# Mutations in a minibinder against a Paenibacillus endonuclease/exonuclease/phosphatase family protein

The target is an endonuclease/exonuclease/phosphatase family protein from Paenibacillus.

Target sequence: MHWCYGDNVIHEPEPGRMQKREYGIAILSKYKILSHQHYPLSSDESEQRGLLAAVLDADGINLHFYTTHLGLAQSERVEQVKEIINIVASHTMEPCIITGDFNAHPDSVEVASMSPAFCSAFADEHDAFTFPAGNAVETLDYIFVNHQSGNIEDRTVIHSSLASDHYPLAAKLLL

Starting binder: RRRRSRLAGLFPGLNPRKLPQKAIIWPPNGRILIFFAFPRKSGENSREFDPNLTEEEAQENFEEVLETFEEVLEKF

All structures and binding outcomes here are predictions from a modeled interface, not measurements.

## F38V

F38V leaves predicted affinity essentially unchanged and is not kept. The binder's loop phenylalanine rests against target D141 and H166. Valine keeps H166, loses D141 and adds a backbone hydrogen bond to target S164, so the ring seems dispensable.

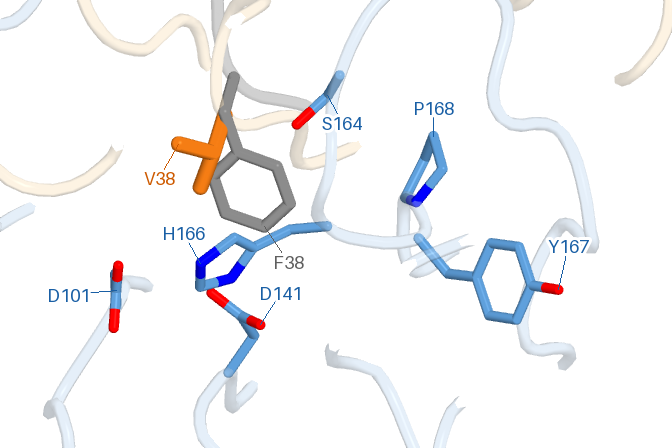
F38V near target D141, S164 and H166, with the old side chain gray, the new one orange and target residues blue. Throughout, dashed lines are the polar contacts of just the one model drawn; the description keeps to bonds found in a majority of the models.

## L14V, R31L and E48L

With L14V, R31L and E48L, predicted affinity decreases sharply, and the starting design remains the running best. Originally, binder L14 touches target W3, binder R31 forms a salt bridge with target E153, and binder E48 lies near the like-charged target E47. The mutant cannot be placed reliably. Losing the bridge or shortening L14 may outweigh any relief of repulsion.

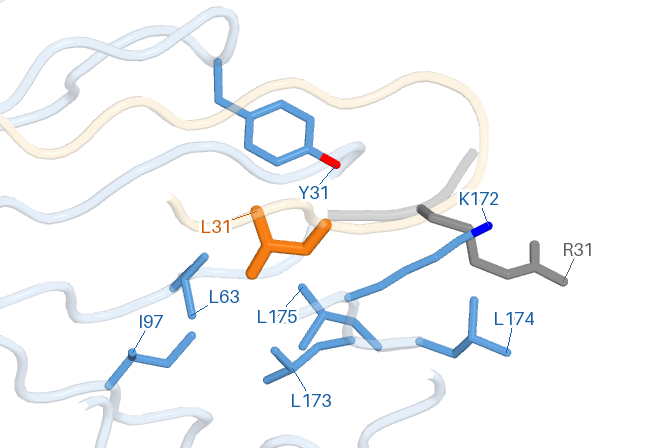
R31L beside target K172, L173 and L174.

## P20D

The P20D mutant is expected to be a stronger binder and becomes the running best. The loop proline touches target A26, whereas aspartate makes a backbone hydrogen bond with target G24 and another hydrogen bond to target H69. Binder K18 also pairs with G24. Replacing proline frees a backbone NH and adds a polar side chain, which probably outweighs the nearby negative charge of target E47 and a lost salt bridge between binder R17 and target E14.

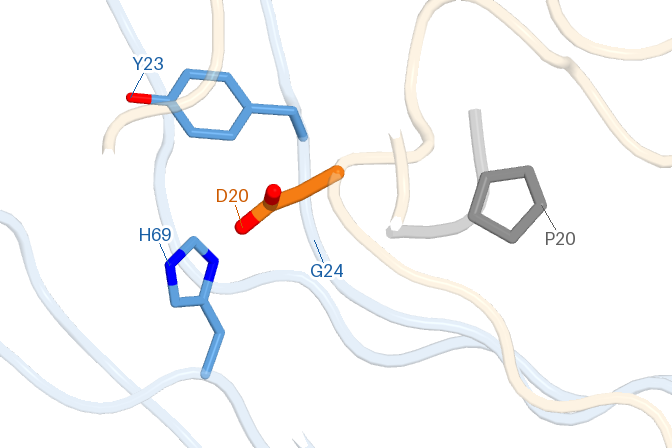
P20D near target Y23, G24 and H69, with the old binder laid onto the new pose.

## G13F, Q21S and A23W

Combining G13F, Q21S and A23W is inferior by the score, so all three are dropped. In the binder's first strand, Q21 hydrogen-bonds to target T67 and T68, A23 sits against target F65, and their backbones pair with the target strand at A26 and L28. Serine and tryptophan only graze that strand, plausibly because one is too short and the other too bulky. Binder position 13 hardly reaches target W3 in either form.

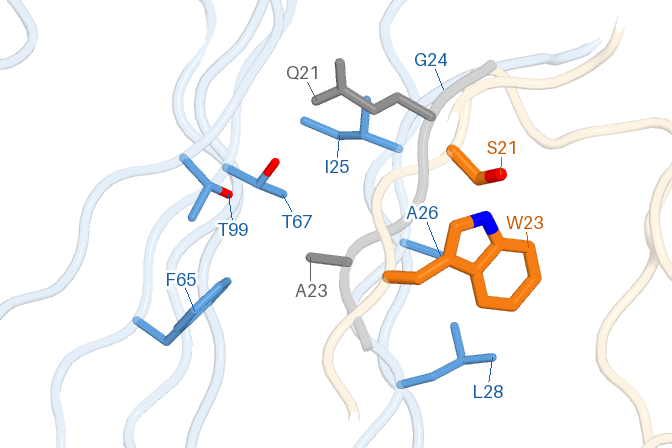
A23W and Q21S among target A26, L28, F65 and T67.

## P39K and F62N

Predicted affinity decreases with P39K and F62N, and neither is kept. Binder loop position 39 goes from marginal contact to a backbone hydrogen bond with target S164. On the binder's helix, F62 covers target L28, while asparagine finds no lasting partner. Losing this hydrophobic contact is a plausible cost, as is losing proline's rigidity.

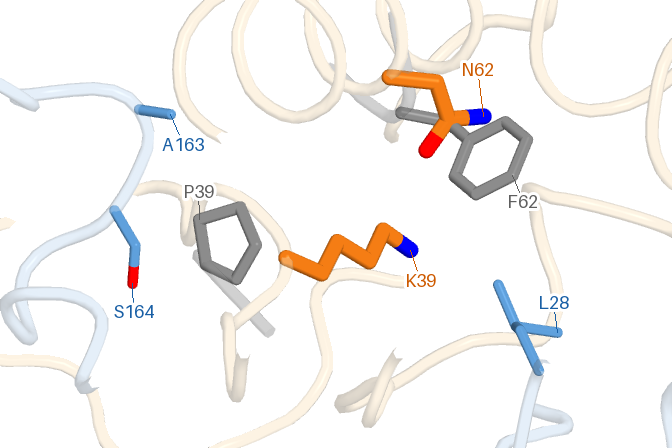
P39K and F62N with target L28, A163 and S164.

## P12V, R31L and L33R

The mutant carrying P12V, R31L and L33R is expected to be a much weaker binder and is discarded. Beforehand, the backbone of binder P12 hydrogen-bonds to target W3, binder R31 bridges to target E153, and binder L33 skims target A170 and A171. No trustworthy model of the new complex emerges. R31L now features in two large losses, which makes it suspect, although it is not tested alone.

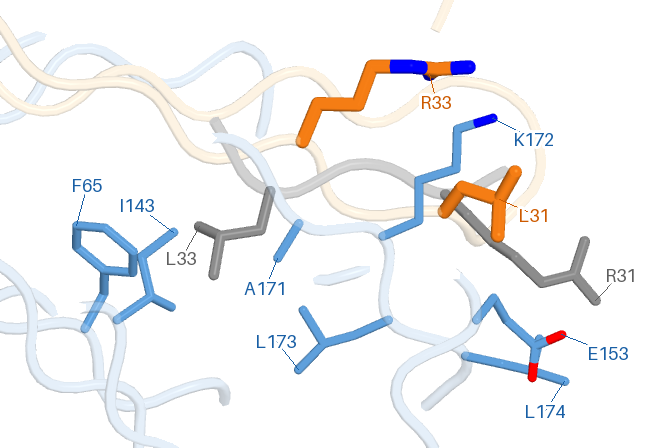
R31L and L33R near target E153, A171 and K172.

## K22A and N52D

K22A with N52D is superior by the score, and both join the running best. Binder strand position 22 only brushes target A26 and L28 before and after, and loop position 52 loses a faint contact with target R21. Elsewhere, binder K18 gains a backbone hydrogen bond to target Y5 and binder D20 meets target Y23, while other contacts lapse. The mutated residues' own contacts do not explain the gain.

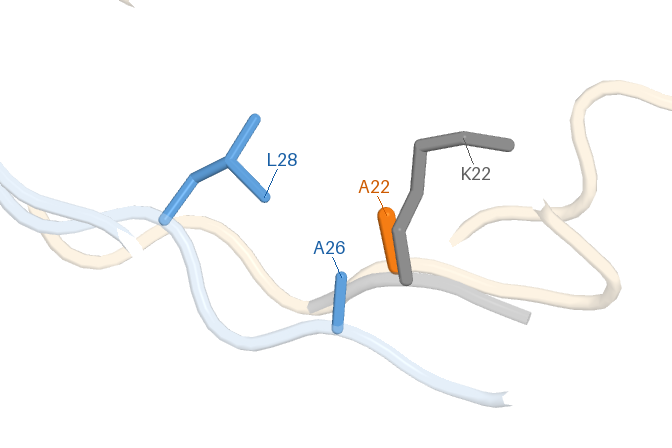
K22A beside target A26 and L28.

## L10K, F36I and F38K

Predicted affinity increases with L10K, F36I and F38K, and all three carry forward. Binder position 10 still touches target M1. In the binder's second strand, I36 keeps target T99 and the backbone pairing with L169, trading G100 and D141 for I143. Where binder F38 merely leans on target D101, lysine forms a salt bridge with it and hydrogen-bonds to target H69. That charge match is a likely contributor, though the mutations are not separated.

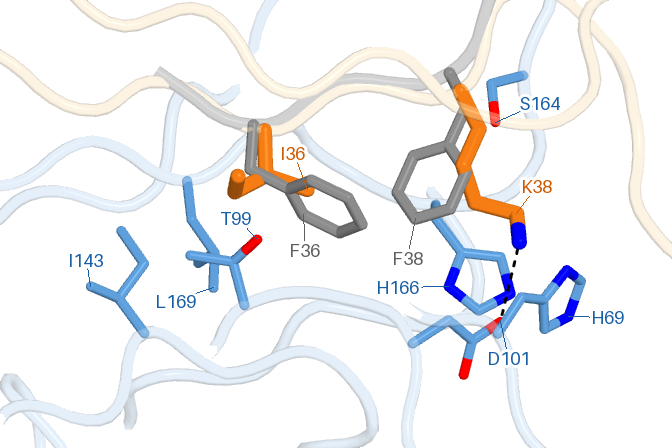
F38K and F36I among target H69, T99, D101 and I143.

## I36L

I36L alone is equivalent by the score, so the running best stays. Leucine shifts the packing from target T99 and I143 to G100 and L169, with the backbone pairing intact. The site appears to accept either aliphatic shape.

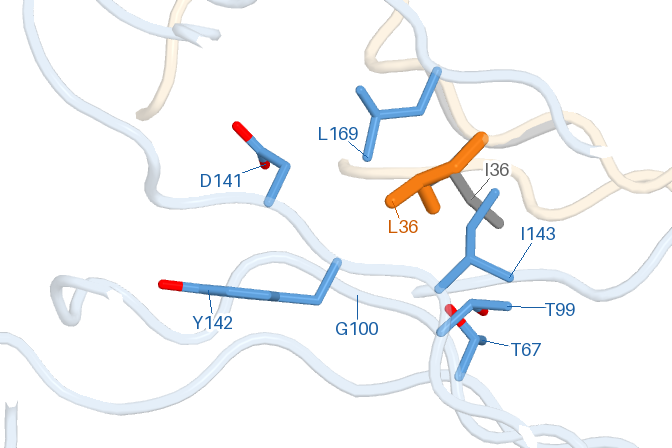
I36L surrounded by target T99, G100, I143 and L169.

## F35Y, I36L and P51E

Together, F35Y, I36L and P51E leave predicted affinity about level and are not adopted. Binder strand position 35 keeps target P168 and exchanges I158 for A170, while binder L36 again moves toward target G100 and L169. Binder loop position 51 has no stable target contact as either residue, so the mutant seems only to swap comparable contacts.

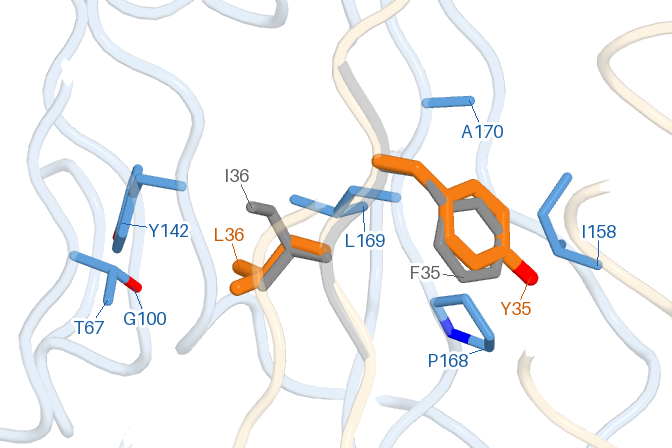
I36L and F35Y with target G100, I158, P168, L169 and A170.

## I25N, I32V and I36L

A weaker binder is expected from I25N, I32V and I36L, and the set is rejected. Binder I25 lies among target Y31, L56 and F65. Asparagine preserves the strand pairing but loses Y31 and puts a polar amide in hydrophobic surroundings. Binder V32 retains isoleucine's contacts with target Y31, L173 and L175, and I36L is neutral alone, so I25N is the likeliest cause, though unproven.

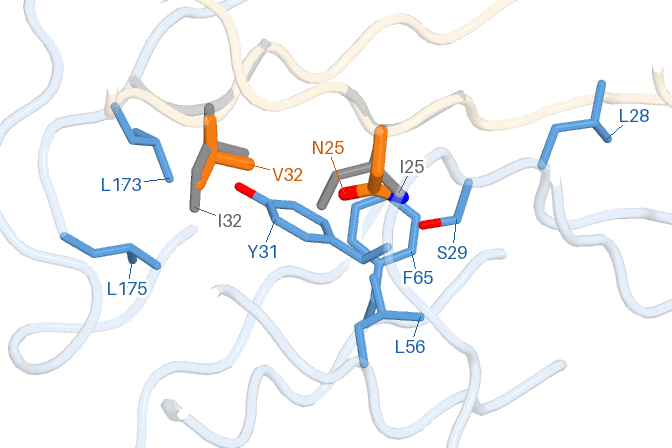
I25N and I32V near target Y31, L56, F65 and L173.

## F35Y

Predicted affinity holds steady with F35Y alone, and phenylalanine stays. Tyrosine keeps the ring against target P168 but loses target I158. Its hydroxyl gains no hydrogen bond to the target, which may be why it adds nothing.

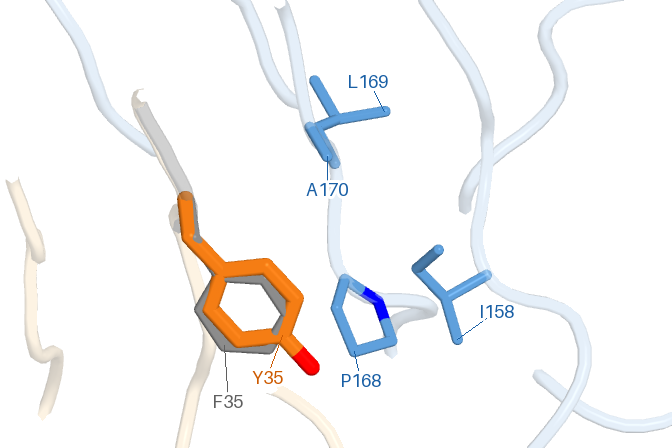
F35Y beside target I158 and P168.

## P28V and I36L

The pair P28V and I36L is superior by the score and becomes the running best. Binder L36 once more trades target T99 and I143 for G100 and L169, while position 28, in the binder's first strand, has no persistent target contact before or after. Since I36L alone is neutral, the gain appears to need P28V, by itself or with leucine. Direct contacts do not explain it, though valine generally suits a strand better than proline.

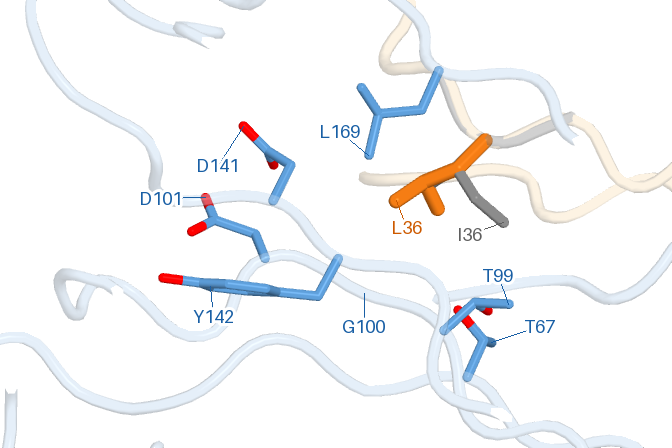
I36L near target T99, G100 and L169.

## P27N, F49E and V72I

P27N, F49E and V72I make no appreciable difference to predicted affinity and are left out. Binder position 27 keeps target Y31 but loses K30, position 49 gives up target R21 and Y23, and helix position 72 still meets target I158. Either the lost packing matters little, or new contacts, such as binder R40 with target Y23, compensate.

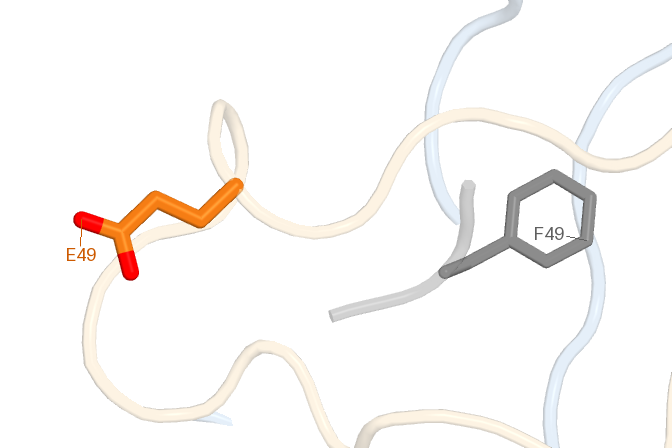
F49E, with the old binder laid onto the new pose and no target residue near enough to draw.

## D20P and K38F

Reverting two positions with D20P and K38F decreases predicted affinity, so the running best stands. Proline remains against target Y23 and G24 but loses the hydrogen bonds to G24 and H69. Phenylalanine contacts target D141, H166 and Y167, giving up lysine's D101 salt bridge and H69 hydrogen bond. Packing alone seems a poor substitute in this polar region, although each mutation's share is unknown.

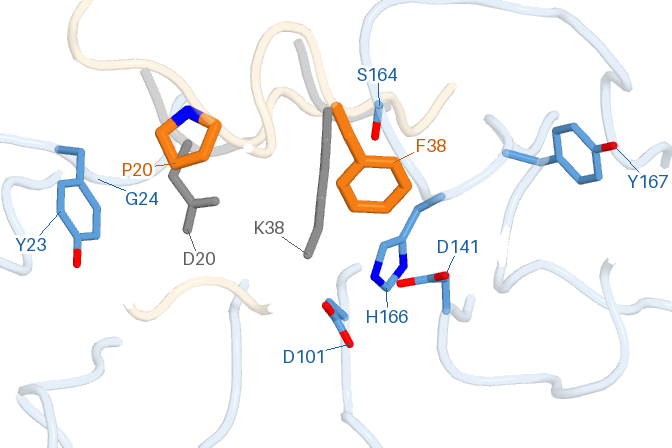
K38F and D20P with target Y23, G24, D101, D141 and H166.

## The design with L10K, P20D, K22A, P28V, F36L, F38K and N52D

The overall best carries these seven mutations and is expected to be a much stronger binder than the starting design.

Final binder: RRRRSRLAGKFPGLNPRKLDQAAIIWPVNGRILIFLAKPRKSGENSREFDPDLTEEEAQENFEEVLETFEEVLEKF

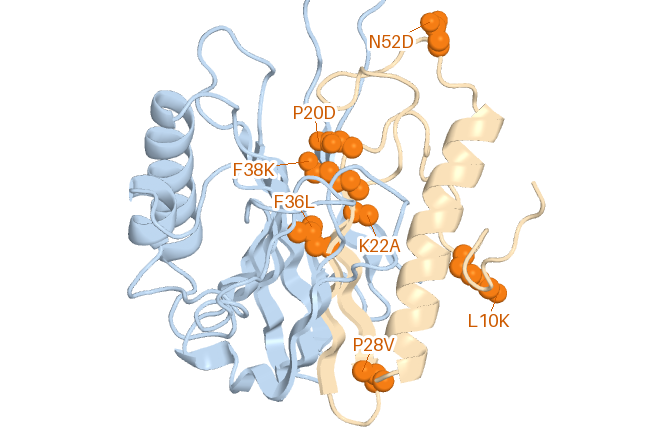
The whole final complex, with the target pale blue, the binder pale orange and side chains that differ from the start as orange spheres.

The predictions favor a binder whose two strands pair with the target backbone, one along A26 to K30 and the other along L169 to L173. On those binder strands, they favor hydrophobic residues at 25, 32 and 34, with either aromatic ring tried at 35 and leucine or isoleucine at 36. Glutamine at 21, a small residue at 23 and arginine at 31, facing target E153, appear worth preserving. So do valine at 28 alongside L36, and the helix's F62 against target L28.

In the binder's loops, the models prefer polar partners for target H69 and D101: aspartate at 20, which also pairs with the backbone of target G24, and lysine at 38. Changes to avoid, mostly inferred from combined mutations, are proline at 20, a shortened side chain at 21, bulk at 23, polar residues at 25 or 62, and loss of the positive charge at 31.